The target is Zinc finger and BTB domain-containing protein 8A.1-A from Xenopus laevis.

Target sequence: MGMEFSSHHIRLLQQLDEQRQKDLFCDCHIIVEGQMFKAHRNVLFASSGYFKMLLSQSCRDMGEPITATFDVFSADTFTAILDFVYSGKLPLSGQNVIEVMSAARYLQMTDVIGVCKMFIKSSLDINEKDRDGFFSLSDKDAGSNGSGLEHHHHHH

Starting minibinder: MKKFQKKAYKKGLKKANKVEKTGKLDPSEKKFIAIFKEIEKYSTEEALEILQEEYEKLKENIKENGNKDPKIKQLLFAAEFFLDILEIAKEN

Here is the predicted structure of the unmutated complex.
């Protein structure tokens, strides 16, 4: 009974992510561990209570990007956060969930916090080695043959 | 749950150690750090009660005195995060 175009939201977000990757219309610069990330103010404002507050209080010349610097999480953690913001996909594991949740609390991202809590709670029943977050079905259907994980500087 | 509690606790310990290296802490900050460093000796429920109370006192002290030291703010954040992890563990 779909009266909505469910693919519309996905396609729009994909286009915004392509713009981010190509540095188009990025008016916010984020520095973490010396690495610069570029993004769109309105996307960050919509997804993070921290950026909502920061950008609301800014009396700023619109001719220059707004710059924010963070030293409370790693660049890898912010990469995962920003990728989630532009895709809705959050790759969680027992090794990163605490760092991701800590960053999400700092950035006041309620949805990310919730996903992290659900991951942690589901890990309490068994053990943590079989958690692969949101990748489980897609990776299996794609026929992924990776015996290793995609992350740890690639233990292949 | 102990693995996630330990990870969150270690994050807080790193921040507490960084704050202590400054060597200039007011009594509220010193008390909080001392309690935080010994919190593993308590049960999850006891630790939550004790640390929640001290966290609120520290937060109010920082707010009213306008302390802008980024290391203290980072410690406060790490403590708040550890409390959240303890709360999850208590519910289990």
């Amino acid at each position: 009974m779909g009266m909505e175009f469910s693919s519309h939201h996905i396609r729009l977000l994909q286009q915004l992510d392509e713009q981010r990757q190509k540095d188009l219309f990025c008016d916010c610069h984020i520095i973490v561990e010396g690495q610069m990330f570029k993004a769109h103010r309105n996307v960050l404002f919509a997804s993070s209570g921290y950026f909502k507050m920061l950008l609301s209080q800014s009396c700023r010349d619109m001719g220059e990007p707004i710059t924010a610097t963070f030293d409370v999480f790693s660049a890898d953690t912010f990469t995962a956060i920003l990728d989630f913001v532009y895709s809705g996909k959050l790759p969680l594991s027992g090794q990163n969930v605490i760092e991701v949740m800590s960053a999400a609390r700092y950035l006041q991202m309620t949805d990310v916090i919730g996903v992290c809590k659900m991951f942690i709670k589901s890990s309490l029943d068994i053990n943590e080695k079989d958690r692969d977050g949101f990748f489980s079905l897609s990776d299996k259907d794609a026929g992924s043959n990776g015996s290793g994980l995609e992350h740890h500087h690639h233990h292949h | 749950m102990k693995k996630f509690q330990k990870k969150a606790y270690k994050k807080g310990l790193k921040k507490a150690n960084k704050v202590e290296k400054t060597g200039k802490l007011d009594p509220s900050e010193k008390k909080f750090i001392a309690i935080f460093k010994e919190i593993e000796k308590y049960s999850t429920e006891e630790a939550l009660e004790i640390l929640q109370e001290e966290y609120e006192k520290l937060k109010e002290n920082i707010k009213e005195n306008g302390n802008k030291d980024p290391k203290i703010k980072q410690l406060l954040f790490a403590a708040e995060f550890f409390l959240d992890i303890l709360e999850i563990a208590k519910e289990n």

All structures and changes in binding described here come from computation, not from measurement.

The first mutant combines K11L and K15H in the binder's first helix, and it is expected to be a stronger binder. The starting design has no reliable docked position, whereas here L11 rests against target E99 and H15 grazes target V72 and S102. Removing positive charge and adding a hydrophobic side chain may help the helix settle, though neither mutation can be credited separately. This mutant becomes the parent.

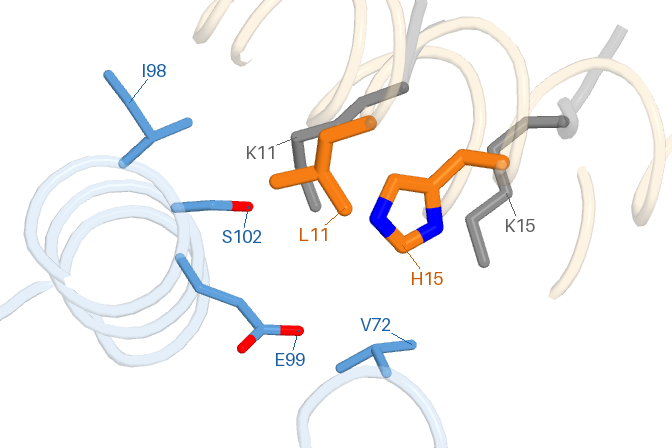
K11L and K15H beside target V72, I98, E99 and S102, with old side chains in gray, new ones in orange and target residues in blue. Dashes in these pictures mark polar contacts in a single prediction; the text goes by what most predictions agree on, which may be fewer bonds.

With I88D, in the fourth helix, the design is expected to be a much weaker binder. The parent's isoleucine lies against target K117, I120 and K121, and the mutant cannot be placed with confidence. Although lysines might seem to invite an acid, this site probably needs a hydrophobic partner for their long carbon chains and for I120.

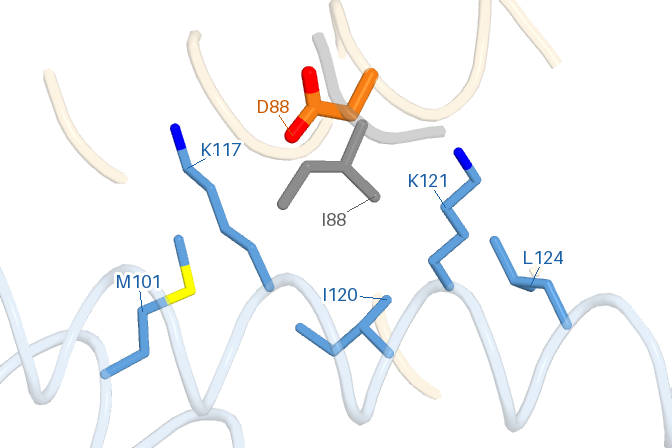
I88D with target M101, K117, I120, K121 and L124.

D84G, one turn earlier on that helix, is expected to give a weaker binder. The aspartate forms salt bridges with target R105 and K117 and also touches M101; with glycine, no dependable binding mode emerges. Losing the charge pairing is a likely cause, and glycine may also loosen the helix.

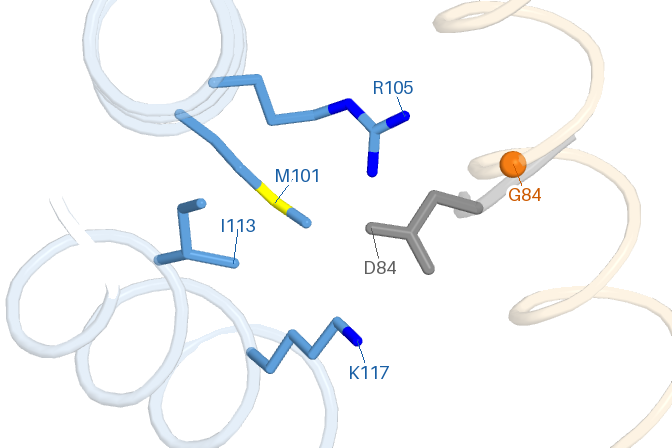
D84G with target M101, R105, I113 and K117.

The neighboring mutation I85V is also expected to make a weaker binder. Isoleucine sits against target M101, while the shorter valine only brushes I98 and M101. Binder D84 also loses M101, and binder K18 loses its salt bridge to target D71. Even one carbon less seems to leave this hydrophobic patch underfilled.

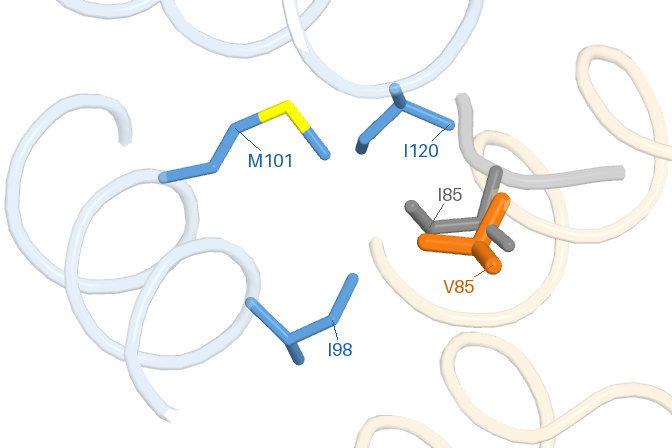
I85V with target I98, M101 and I120.

Q74L, near the start of the fourth helix, is expected to yield a much stronger binder. The contacts do not explain the gain: glutamine leans on target V72, leucine hardly reaches it, and binder D84 loses touch with target M101. Leucine may instead stabilize the binder's own fold. Q74L is carried into the new parent.

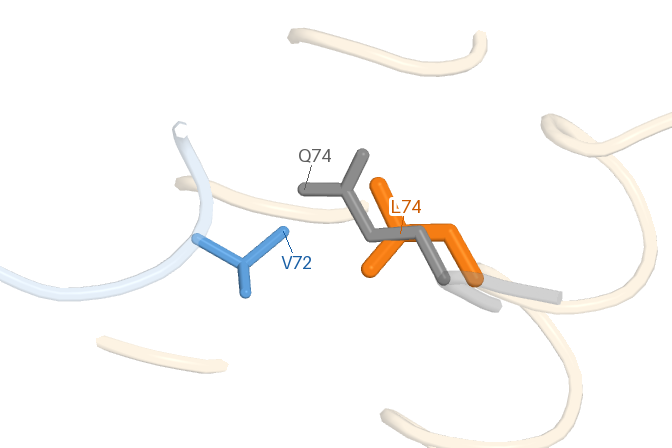
Q74L beside target V72.

The A8K mutant, altered in the first helix, is expected to be a far weaker binder. Alanine makes only glancing contact with target I98, and with lysine the complex has no reliable arrangement. A long, charged side chain probably finds no room so close to this hydrophobic surface.

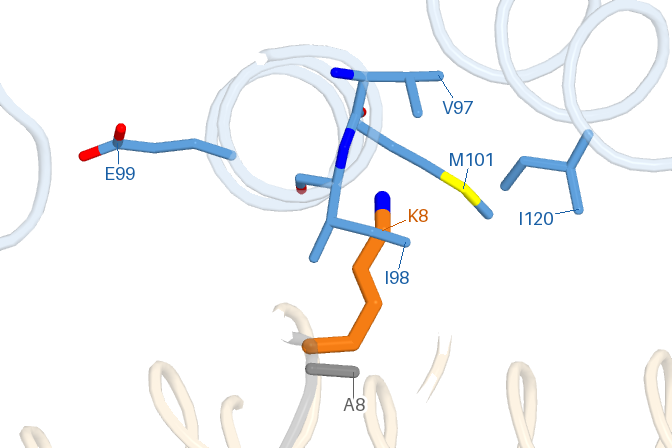
A8K laid onto the parent's pose, with target V97, I98, E99, M101 and I120.

A much weaker binder is also expected from F81R, in the middle of the fourth helix. The phenylalanine ring covers target I98, M101, S102 and R105, and the arginine mutant fails to dock convincingly. It likely suffers from bringing a positive charge onto a largely nonpolar patch, next to the target's own arginine.

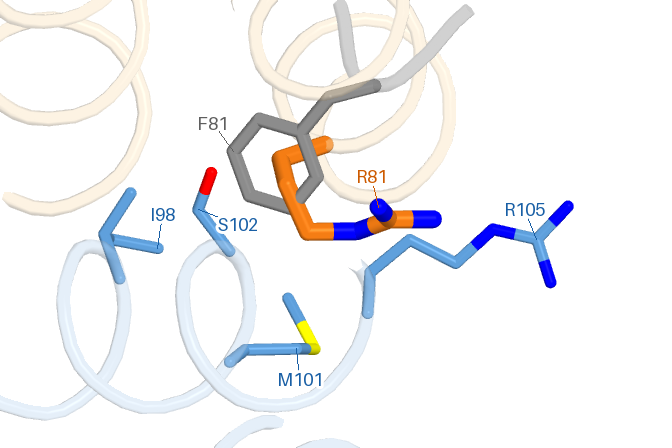
F81R with target I98, M101, S102 and R105.

Back in the first helix, H15E is expected to produce a weaker binder. Histidine rests on target V72 in the parent, but glutamate finds no lasting partner. The binder moves on the target, and its K18 gives up both a salt bridge and a backbone hydrogen bond to target D71. The ring seems to help hold this end of the helix in place.

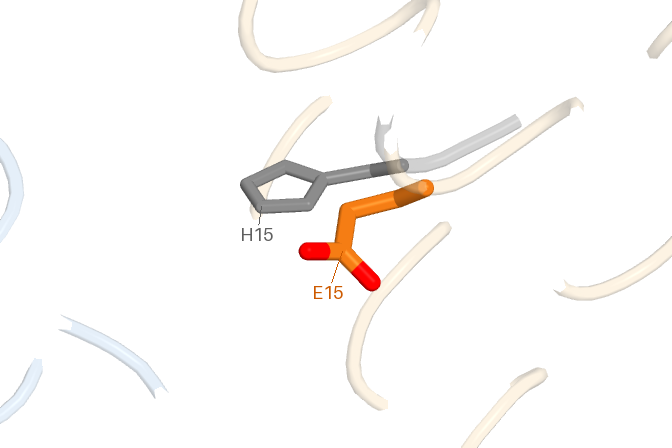
H15E, with the old binder laid onto the new pose and no target residue near enough to draw.

With A8G, the design is expected to be a stronger binder. Glycine, like alanine, only skims target I98, and the differences lie elsewhere. Binder L11 reaches target S102, H15 trades target V72 for a hydrogen bond to S102, and K18 picks up V72, while binder F81 loses target I98 and M101. Together with A8K, this suggests that minimal bulk here lets the first helix seat more favorably. A8G joins the parent.

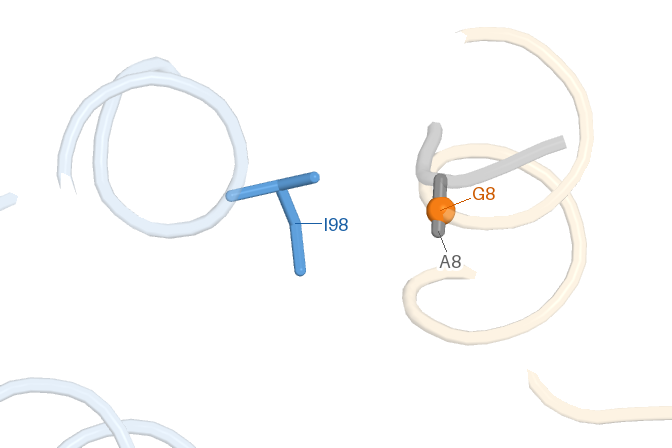
A8G beside target I98.

E38N in the second helix, paired with D84F, is expected to give a much weaker binder. Position 38 stays clear of the target with either residue. F84 lies against target K117, I120 and K121 but cannot form the aspartate's salt bridges to R105 and K117. The binder repositions, and its L11 and H15 lose target S102. The missing acid is a plausible cause, in line with D84G, although E38N may contribute.

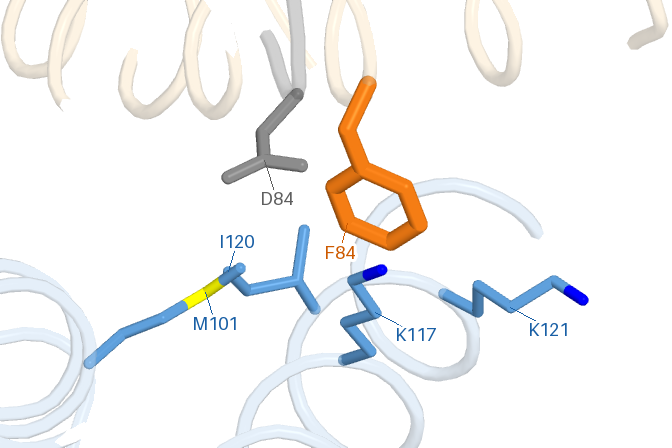
D84F, with the old binder laid onto the new pose, among target M101, K117, I120 and K121.

The K2N mutant, changed in the N-terminal loop, is expected to be a far weaker binder. Asparagine keeps the lysine's contact with target L124 but loses its salt bridge to E128. Further along, binder L11 and H15 leave target S102, and K18 leaves target V72. The charge pair may anchor the tip of the first helix and so influence its whole length.

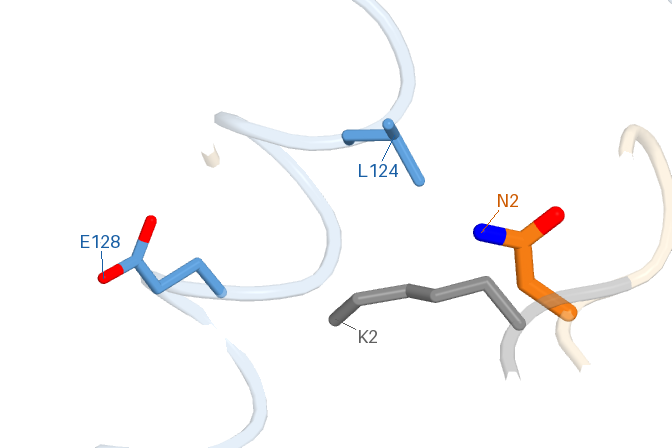
K2N with target L124 and E128.

N67I, in the loop before the fourth helix, is expected to make a weaker binder. Neither side chain engages the target consistently, so direct contacts offer no explanation. Binder L11 and H15 again lose target S102, perhaps because the branched isoleucine changes the loop's shape.

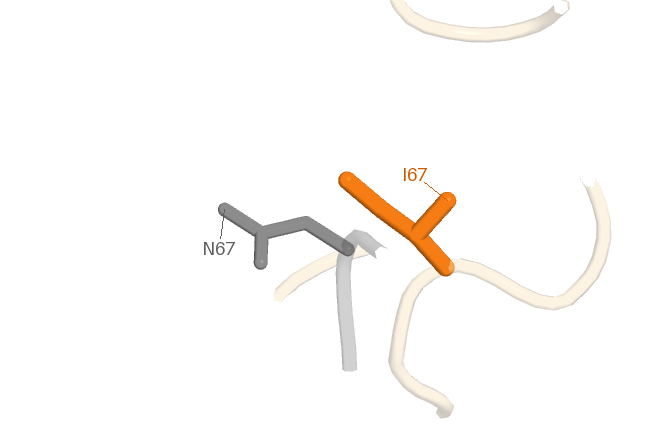
N67I, with the old binder laid onto the new pose and no target residue near enough to draw.

From K7M, in the first helix, a weaker binder is expected. Lysine lies along target I98 and donates a hydrogen bond to the backbone of Q95. Methionine touches both residues but cannot donate that bond, which may account for the decline. The contacts of binder L11 and H15 with target S102 disappear here too.

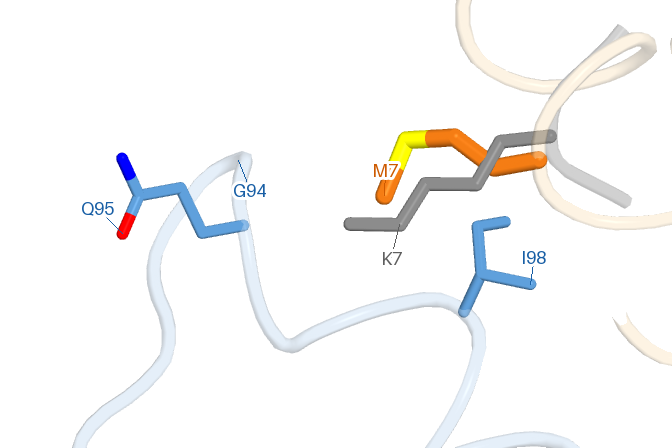
K7M with target G94, Q95 and I98.

When K7M is combined with D84E, the mutant is expected to be about as strong a binder as the parent. M7 again lacks the hydrogen bond to target Q95, while E84 preserves the salt bridges to target R105 and K117. Since K7M alone is unfavorable, glutamate may be compensating, though it is not tested by itself. Position 84 appears to need negative charge more than a particular length. The parent is unchanged.

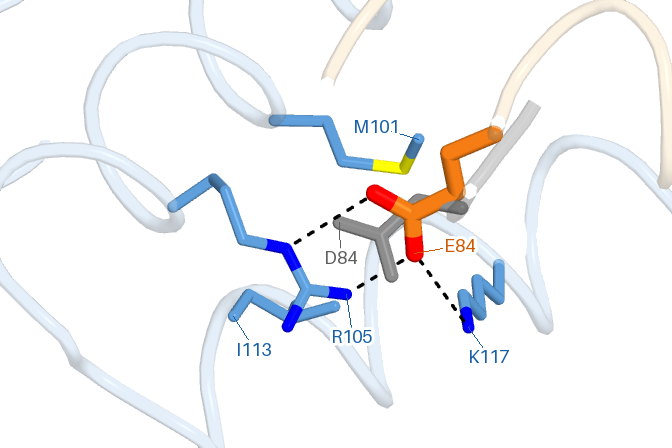
D84E with target M101, R105, I113 and K117.

H15N is expected to give a much weaker binder. The parent's histidine hydrogen-bonds to target S102, whereas asparagine makes no persistent contact. Binder L11 also loses S102, and binder E87 loses its salt bridge to target K117. As with glutamate, polarity alone seems insufficient, so the ring's shape and reach probably matter.

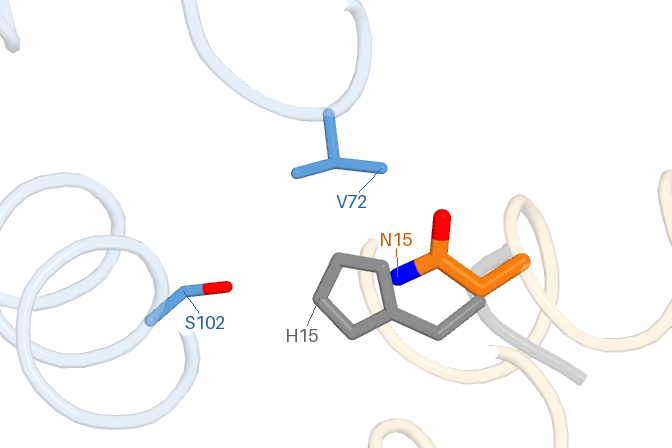
H15N with target V72 and S102.

With E45D in the third helix and E91N at the end of the fourth, the design is expected to be a much weaker binder. Residue 45 has no regular target partner before or after. E91 forms a salt bridge with target K121 that asparagine cannot replace, and the bridge from binder E87 to target K117 also goes. Lost charge pairing is the likelier explanation, but the two mutations are not tested apart.

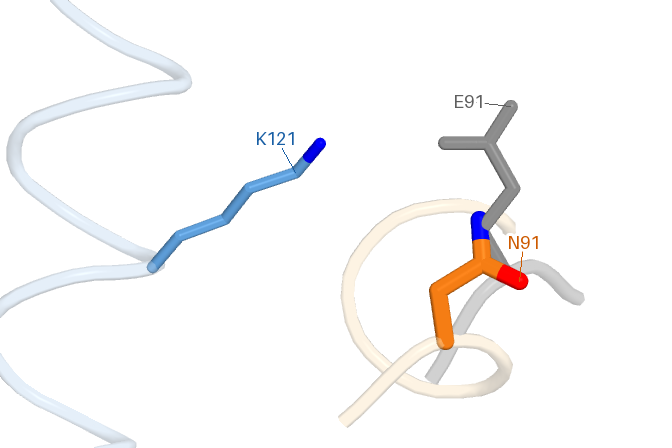
E91N beside target K121.

K73Y, at the start of the fourth helix, is expected to produce a stronger binder. Lysine scarcely reaches target M53. Tyrosine nestles against target Y50, M53 and Y106, and forms hydrogen bonds to Q108 and the backbone of Y106. An aromatic ring with a polar tip seems well matched to this site, extending the interface. K73Y is kept in the parent.

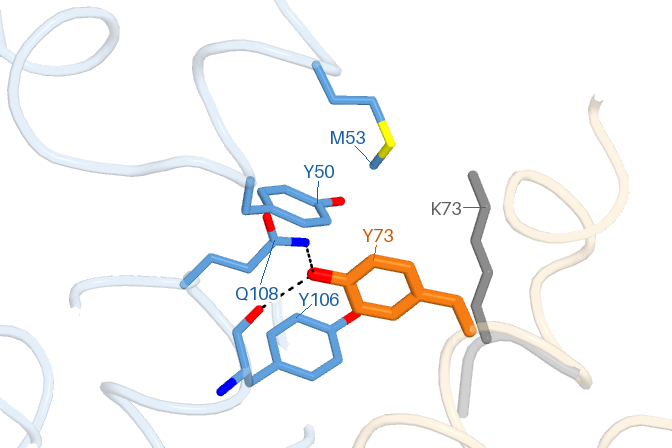
K73Y with target Y50, M53, Y106 and Q108.

The E80L mutant, also in the fourth helix, is expected to be a far weaker binder. Both glutamate and leucine lie against target R105, but binder Y73 loses target Y50, K18 loses target V72, and K2 loses target L124. The acid may offer R105 a favorable charge even without a salt bridge in the parent, though the local contacts do not account for so large a drop.

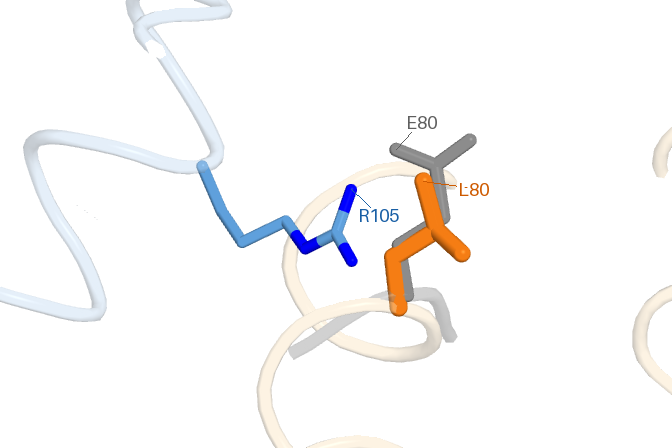
E80L beside target R105.

The best design is therefore the K73Y mutant, which carries A8G, K11L, K15H, K73Y and Q74L. It has a confidently modelled interface and is expected to be a much stronger binder than the starting design.

Final sequence: MKKFQKKGYKLGLKHANKVEKTGKLDPSEKKFIAIFKEIEKYSTEEALEILQEEYEKLKENIKENGNKDPKIYLLLFAAEFFLDILEIAKEN

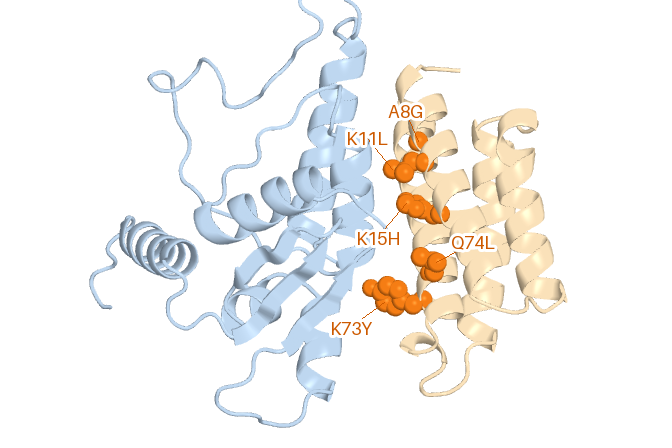
The final complex, with the target in pale blue, the binder in pale orange and the side chains that differ from the start as orange spheres.

The predictions favor a binder that presents its first and fourth helices to the target, with a hydrophobic center and matched charges alongside. In the center, binder F81, I85 and I88 cover the surface running from target S102 and M101 to I120; charge at 81 or 88 and a shorter side chain at 85 are disfavored. Binder F4 and F77 add aromatic contacts, though neither is varied. Target R105, K117 and K121 call for acids: aspartate or glutamate at binder position 84, and probably the glutamates at 80, 87 and 91. Hydrophobic replacements for these acids fare poorly where tried.

Along the binder's first helix, the predictions favor glycine at 8, where bulk is best avoided, leucine at 11, and histidine at 15 rather than glutamate or asparagine. The lysines at 2 and 7 are worth keeping for their polar contacts, and K18 pairs with target D71. At the start of the fourth helix, tyrosine at 73 suits the site formed by target Y50, M53, Y106 and Q108, and leucine at 74 is strongly favored despite making little contact with the target.